Designing a minibinder for a Roadblock/LAMTOR2 domain protein

The target was a Roadblock/LAMTOR2 domain-containing protein from Methanonatronarchaeia.

Target sequence: MNNDSGVQGYGGKGFSEIDSVLDELVEIEGVKACILYRVDGTPISIKLSGEPVGFSRLINWMENEVKYVMNEIQKRDLDSIVFTFNEMTVFFYPSSRSTVLTTVTDKDVHSQLISIESKRVTEIIGDCVR

Starting binder sequence: QSRADNLVAVPLPNDEAIIALIGKDGEFTFYRSTPKDDSDDYEVVEIPESEAKKLLEKNGFDFEKIFKDYKKN

Predicted structure:
């Protein structure tokens, strides 16, 4: 069988640590969601700030954008790509060769804090997902 | 090799966008992205900061607030 999906479950210790660091990010003031995506747009872990995400259109947009964002990050050697909309901001940080950390925030969030914490978290994720 | 640390995109109406490339030294380069009429491509043109500010504020964005955390003081 030649299944090119390459989808593998991240069980055990690695998934628990990813889950914990995403909890830390979602606790930052102004953060509404943290989602770890594979570059094909499949979510690995989803954390919401205490409520269901009412942004189904935004989620669909993020899933479709992940691979293009990752291509641009690699092409330009960027630390991140940030999309600023009227009522929210979406941050994309590469977390490994195959994963992208996304964070959805209010427009009043402290961008420098998001950057510092996201870089720390992406290093942990990178060690977990190899 | 590394040319910029961050890219910030601000989507505007009519499939336009203001794009900021923010280098490691905090230098800003602004671009306006507009769709081409007879293709599915985009024209990306470098613009002055004052033009980027004008376009963003015309569309209800607060230029200073968006970029304050990227500026060096």
């Amino acid at each position: 069988m030649n299944n090119d999906s390459g989808v593998q479950g991240y069980g055990g210790k690695g998934f628990s640590e990813i889950d914990s660091v995403l909890d830390e990010l979602v606790e930052i003031e102004g953060v509404k969601a943290c989602i770890l995506y594979r570059v094909d747009g499949t979510p690995i872990s989803i954390k919401l700030s205490g409520e269901p995400v009412g942004f189904s259109r935004l989620i669909n947009w993020m899933e479709n954008e992940v691979k293009y964002v990752m291509n641009e990050i690699q092409k330009r050697d960027l630390d991140s790509i940030v999309f600023t909309f009227n009522e929210m901001t979406v941050f994309f940080y590469p977390s490994s060769r195959s994963t992208v950390l996304t964070t959805v925030t209010d427009k009043d969030v402290h961008s420098q804090l998001i950057s510092i914490e996201s870089k720390r978290v992406t290093e942990i994720i990178g060690d977990c997902v190899r | 090799q590394s040319r910029a640390d961050n890219l910030v995109a601000v989507p505007l109406p009519n499939d336009e966008a203001i794009i900021a490339l923010i280098g490691k030294d905090g230098e800003f380069t602004f671009y306006r992205s507009t769709p081409k009429d007879d293709s599915d491509d985009y024209e990306v043109v470098e613009i002055p900061e004052s033009e980027a500010k004008k376009l963003l504020e015309k569309n209800g964005f607060d230029f200073e607030k968006i970029f304050k955390d990227y500026k060096k003081n």

Every structure and effect reported here came from computed predictions, not from measurement.

The first candidate put valine in place of the binder's Ala4, leucine in place of Asp5 and leucine in place of Tyr70. Under these replacements, predicted affinity went down, and the starting design remained the running best. Asp5, in the binder's first strand, had made a backbone hydrogen bond with target Asp79, while Ala4 in the preceding loop and Tyr70 in the second helix had only grazed the target. The variant could not be placed reliably, so the cause was unclear.

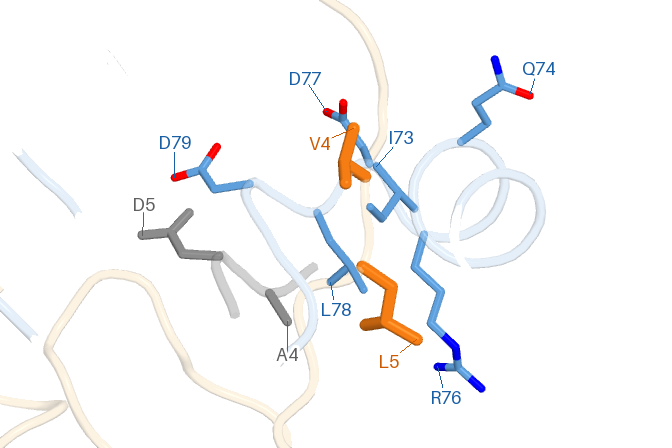
Leucine in place of Asp5 and valine in place of Ala4, laid onto the earlier pose near target Arg76 to Asp79, with old side chains gray, new ones orange and target residues blue. Each close-up shows one of several predicted models, with close polar atoms joined by dashes; the discussion ignores those that don't recur across predictions.

The candidate with glutamate in place of Asp5, leucine in place of Val8 and tryptophan in place of Tyr70 was predicted to lose a great deal of affinity. Val8, in the first strand, and Tyr70 had both brushed target Val82. All three side chains grew and may have caused crowding, but there was no dependable complex in which to check.

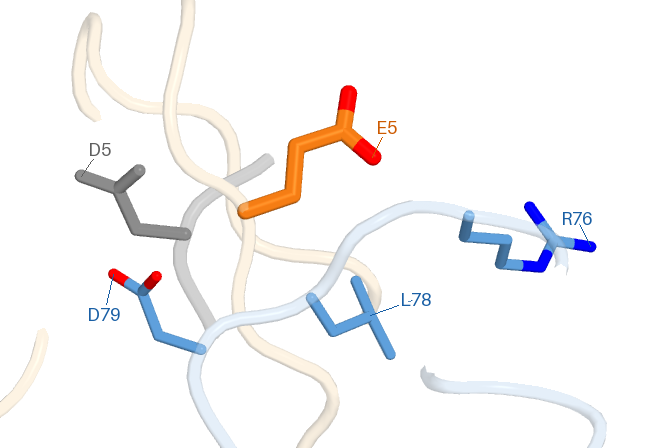
Glutamate in place of Asp5, beside target Arg76, Leu78 and Asp79.

Consider arginine in place of Asp5, tyrosine in place of Phe61 and serine in place of Asp69, which together worsened predicted binding. Arginine might have suited the negative charge of target Asp79. However, the binder's loop residue Phe61 had rested against target Thr84, Phe85 and Asn86, and Asp69 in its second helix had hydrogen-bonded to the backbone of target Ser111. Disturbing these could have outweighed any benefit, though the new arrangement was uncertain.

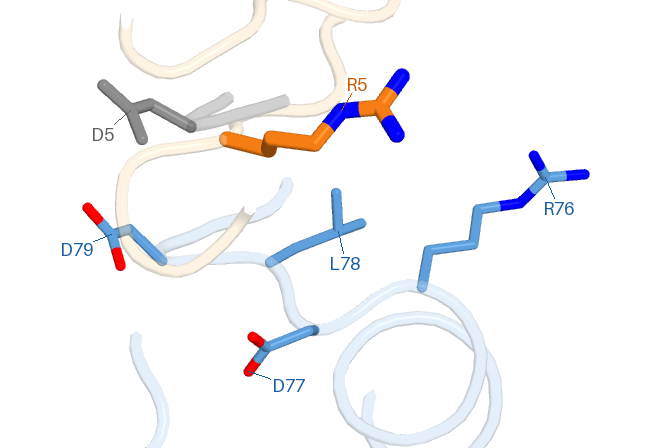
Arginine in place of Asp5, near target Arg76 to Asp79.

Phenylalanine in place of Pro11 rendered the binder neither more nor less potent in the prediction, and was not kept. Proline, in the first strand, had lain against target Phe85. Phenylalanine reached target Phe83 as well and, having the backbone NH that proline lacks, hydrogen-bonded to the backbone of target Thr84. Meanwhile, binder Ile66 lost its contact with Thr84, and binder Asp69 its bond to the Ser111 backbone. The gains and losses may have cancelled.

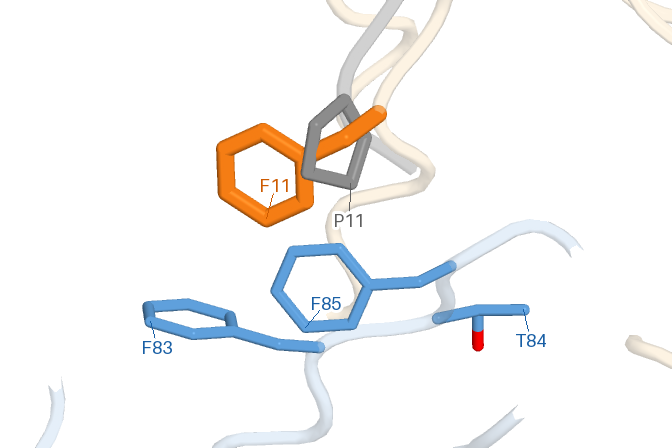
Phenylalanine in place of Pro11, with target Phe83, Thr84 and Phe85.

With valine in place of Ala52 and lysine in place of Asp69, computed affinity fell. Ala52, in the first helix, had made no lasting contact with the target, so the charge reversal next to target Ser111 was the more obvious suspect. Without a trustworthy pose, an effect of valine on the binder's fold also remained possible.

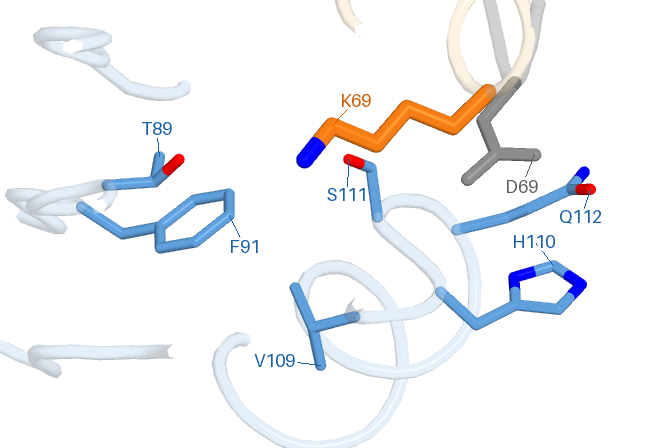
Lysine in place of Asp69, laid onto the earlier pose near target Phe91, Ser111 and Gln112.

A candidate with isoleucine in place of Arg3, methionine in place of Ala4 and leucine in place of Ile66 was expected to lose affinity. The first two added hydrophobic side chains to a loop that had hardly met the target, and the third reshaped a second-helix side chain that had leaned on target Thr84. No clear binding arrangement emerged to show which mattered.

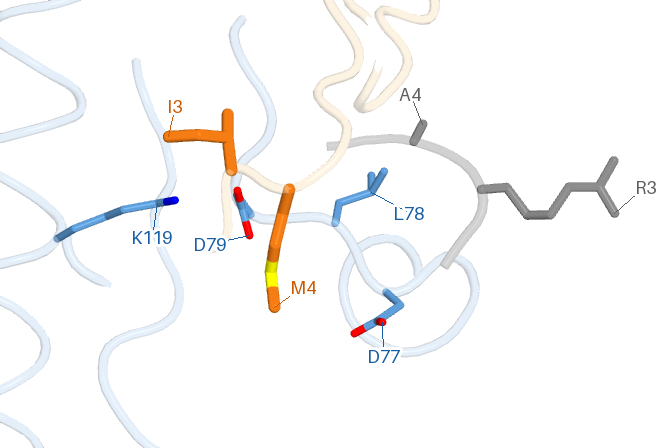
Methionine in place of Ala4 and isoleucine in place of Arg3, laid onto the earlier pose near target Asp77, Leu78 and Asp79.

Histidine in place of Asn6 and glutamine in place of Val44 raised the binder's predicted potency, making this the running best. Histidine kept the first strand's hydrogen bond to target Ser80. Glutamine, in the fourth strand, lightly touched target Arg76, where valine had made no steady contact, and binder Leu21 in the second strand now settled against that arginine. Better engagement of Arg76 may have explained the gain, but neither replacement was tested alone.

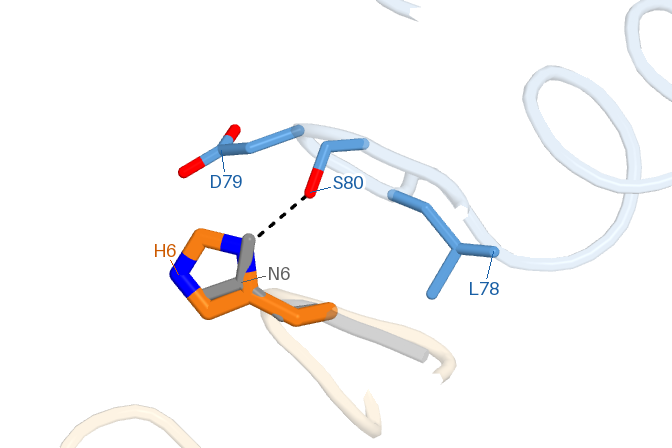
Histidine in place of Asn6, beside target Leu78, Asp79 and Ser80.

Under glutamine in place of Leu21 and glutamate in place of Tyr70, modelled affinity went down. Glutamine traded leucine's packing against target Arg76 for a hydrogen bond, and glutamate gave up tyrosine's faint contact with target Val82 and Phe91. Binder Leu7 gained contact with Arg76, but His6 lost its bond to target Ser80 and Phe61 slipped off target Thr84. A new hydrogen bond, which must compete with water, probably could not repay those losses.

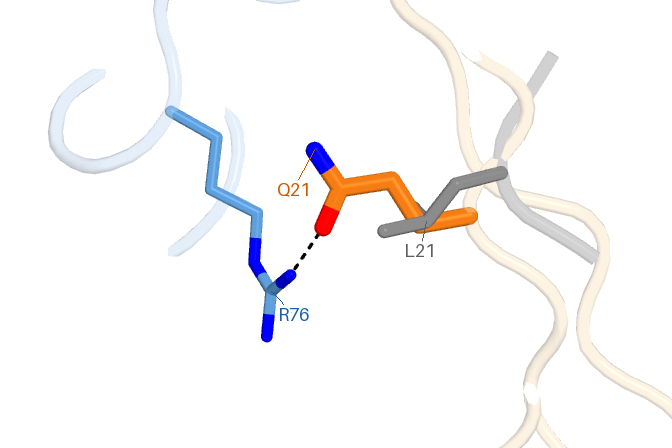
Glutamine in place of Leu21, with target Arg76.

The candidate carrying glutamate in place of Asp5 and phenylalanine in place of Ile66 was predicted to lose affinity. Glutamate could in principle keep the backbone bond to target Asp79, whereas a rigid ring might not fit where isoleucine had met target Thr84. This remained a guess, because the binder's position was unresolved.

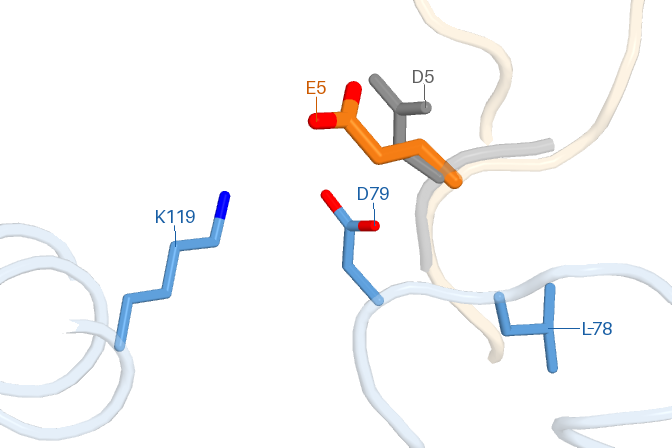
Glutamate in place of Asp5, near target Leu78, Asp79 and Lys119.

Consider glutamine in place of His6, leucine in place of Pro11 and isoleucine in place of Gln44, which made predicted binding far worse. This candidate overwrote both recently adopted replacements, by target Ser80 and Arg76, and altered the side chain facing target Phe85. Undoing the earlier gain may have contributed, but no reliable complex explained the size of the drop.

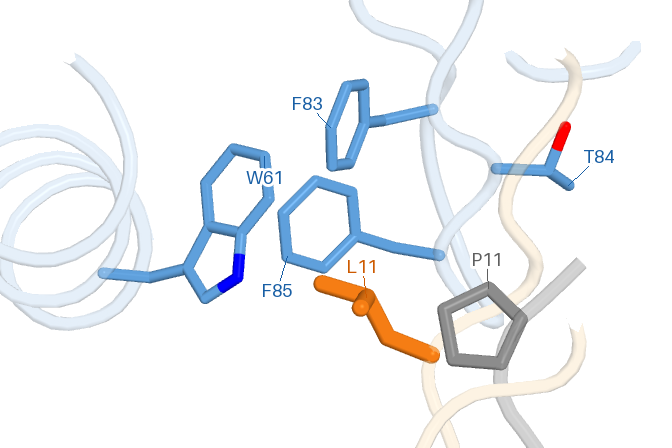
Leucine in place of Pro11, with target Trp61, Phe83, Thr84 and Phe85.

Glutamine in place of Arg3 left the binder's computed potency about the same, and the running best stood. Neither side chain made a steady contact with the target from this loop, suggesting that the positive charge there contributed little.

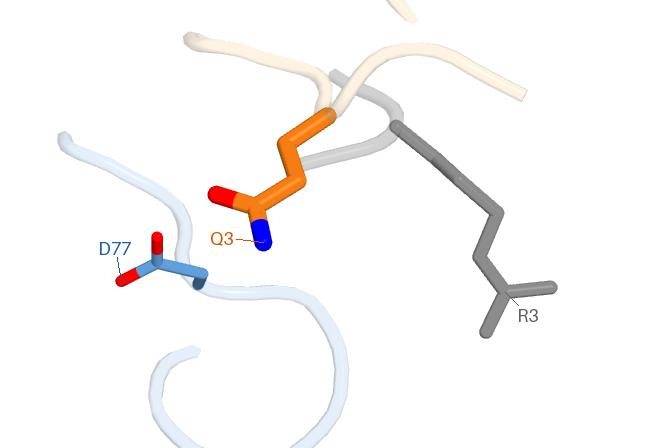
Glutamine in place of Arg3, near target Asp77.

With tyrosine in place of Phe61 as the only replacement, predicted affinity went down. The ring still lay against target Phe85 and Asn86 but no longer against Thr84. Tyrosine adds only a hydroxyl, so that group's bulk or polarity probably shifted the ring out of its fuller fit.

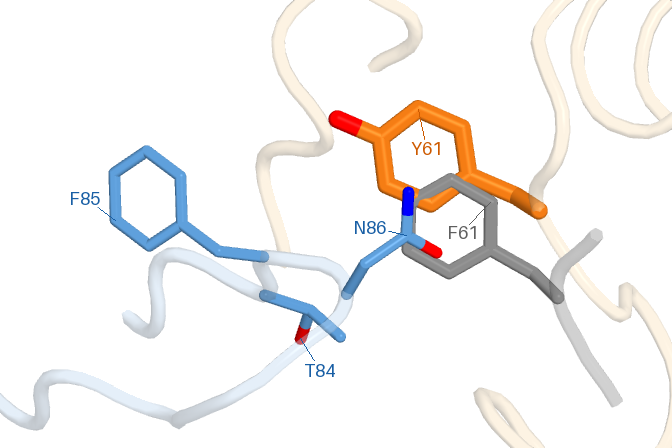
Tyrosine in place of Phe61, with target Thr84, Phe85 and Asn86.

The candidate with glutamate in place of Leu21, leucine in place of Phe61 and histidine in place of Asp69 was expected to lose much of its affinity. The original side chains had met the target at Arg76, at Thr84 to Asn86, and at Ser111, respectively. Changing all these patches together plausibly removed too much support, even if glutamate could pair with arginine. The prediction found no convincing placement.

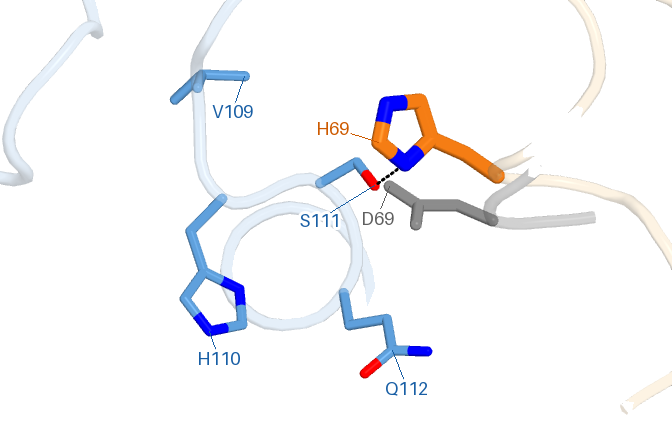
Histidine in place of Asp69, near target Val109 to Gln112.

Consider phenylalanine in place of Arg3 and leucine in place of Phe61, which sharply worsened modelled binding. The pose was again uncertain. Since position 3 had tolerated glutamine, suspicion fell on the loss of the flat ring beside target Phe85, although a large hydrophobic residue at position 3 could have done its own harm.

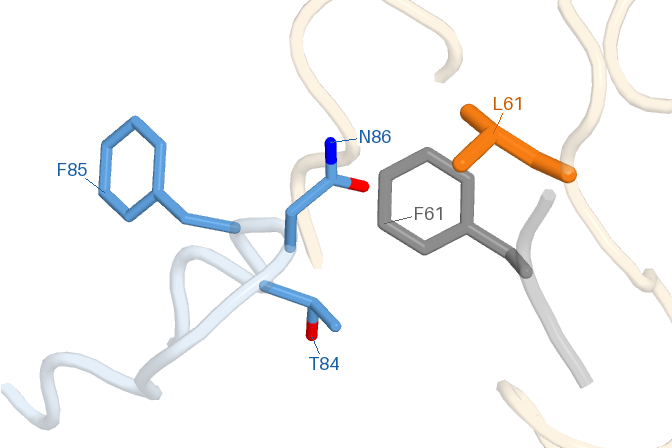
Leucine in place of Phe61, beside target Thr84, Phe85 and Asn86.

Valine in place of Phe61 rendered the binder less potent in the prediction. The short, branched side chain held no steady contact with the target, apparently unable to reach the surface that the ring had covered. Binder Asp69 also lost its hydrogen bond to the backbone of target Ser111, hinting that this loop helped position the second helix.

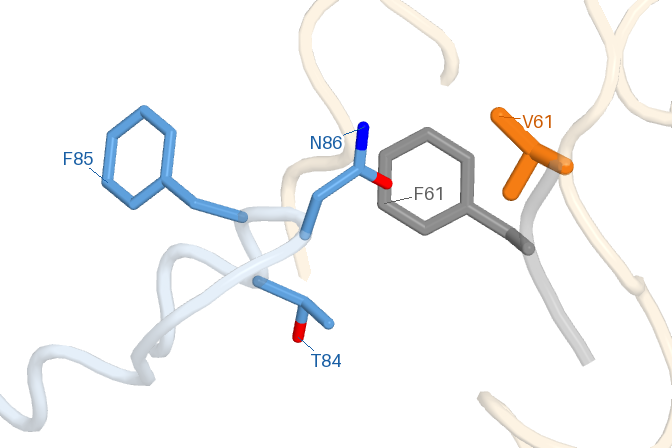
Valine in place of Phe61, near target Thr84, Phe85 and Asn86.

Under methionine in place of Phe61, computed affinity dropped. Methionine is long and hydrophobic, yet it only skimmed target Asn86 and gave up the packing against Thr84 and Phe85. Alongside the tyrosine and valine results, this suggested that the site favored the particular shape of an unsubstituted aromatic ring.

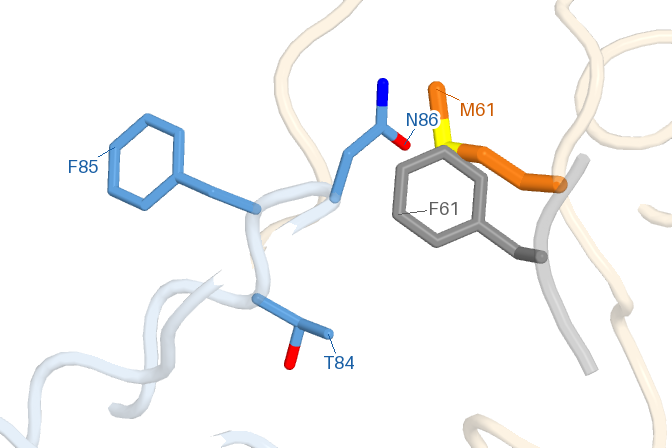
Methionine in place of Phe61, with target Thr84, Phe85 and Asn86.

The candidate with phenylalanine in place of Pro11, now built on the design containing His6 and Gln44, was predicted to gain affinity and became the running best. As before, phenylalanine kept the contact with target Phe85, added Phe83 and formed a backbone hydrogen bond with Thr84. Binder Ile66 again left Thr84, and Asp69 again lost its bond to the target Ser111 backbone. These similar contacts did not explain the different outcome, which suggested that the replacement's value depended on the rest of the binder.

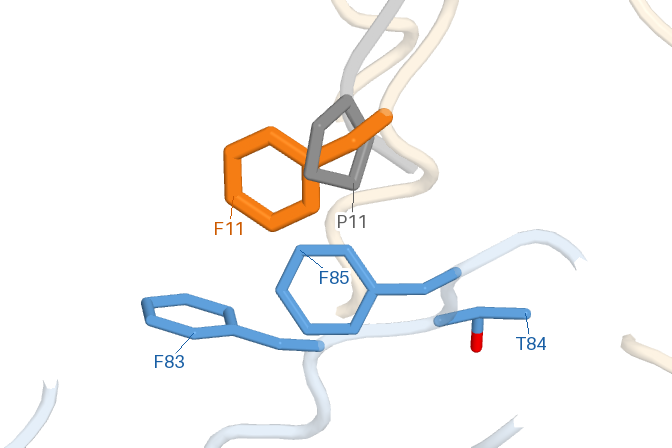
Phenylalanine in place of Pro11, beside target Phe83, Thr84 and Phe85.

Consider glutamate in place of Asp5, glycine in place of Asn14 and methionine in place of Phe28, which improved predicted binding and were all carried forward. Glu5 kept the backbone hydrogen bond to target Asp79 and also bonded to the backbone of Ser80, despite lying near Asp79's like charge. Binder positions 14, in a loop, and 28, in the third strand, had no steady target contact before or after, but might have adjusted the fold. Glutamate at position 5 had also appeared in losing candidates, so it could not take the credit alone.

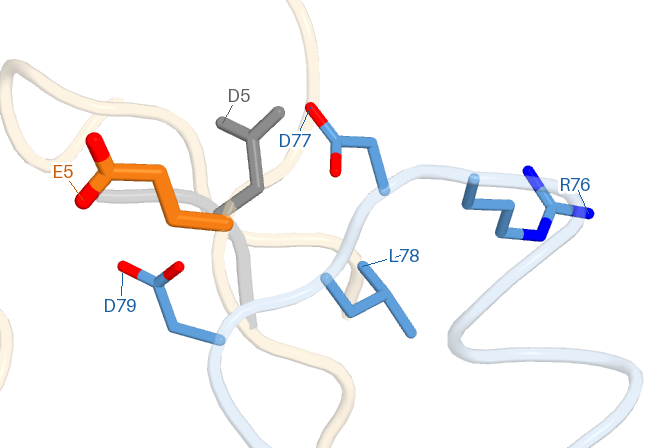
Glutamate in place of Asp5, with target Arg76 to Asp79.

That candidate was the best overall, with a confidently modelled interface and far better predicted binding than the start. It carried the replacements Glu5, His6, Phe11, Gly14, Met28 and Gln44.

Final binder sequence: QSRAEHLVAVFLPGDEAIIALIGKDGEMTFYRSTPKDDSDDYEQVEIPESEAKKLLEKNGFDFEKIFKDYKKN

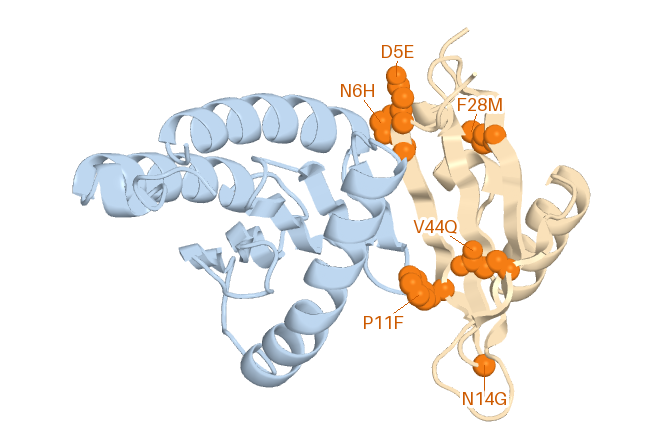
The whole final complex, with the target pale blue, the binder pale orange and side chains that differ from the start as orange spheres.

For this target, the predictions favored a binder strand paired backbone to backbone with the stretch from target Asp79 to Thr84, through binder positions 5, 7, 9 and 11. In the best design, this strand offered hydrophobic Leu7 to target Leu78 and Ile81, small Ala9 to Phe83, Val10 to Thr84 and hydrogen-bonding His6 to Ser80. Positions 7, 9 and 10 were never varied, so their ideal side chains remained unknown. At position 11, phenylalanine supplied both a ring for target Phe83 and Phe85 and a free backbone NH, and it was favored over proline once His6 and Gln44 were present.

Around that strand, the clearest predicted preference was for phenylalanine at binder position 61, against target Thr84 to Asn86. The favored design also kept hydrophobic Leu21 against target Arg76, positive Lys65 in a salt bridge with target Asp108, and polar Asp69 by target Ser111 and Gln112. The predictions argued against tyrosine, valine or methionine at position 61, and probably leucine too. Replacements at Leu21, Ile66, Asp69 and Tyr70 appeared only in losing combinations, which made them grounds for caution without establishing the cost of any one.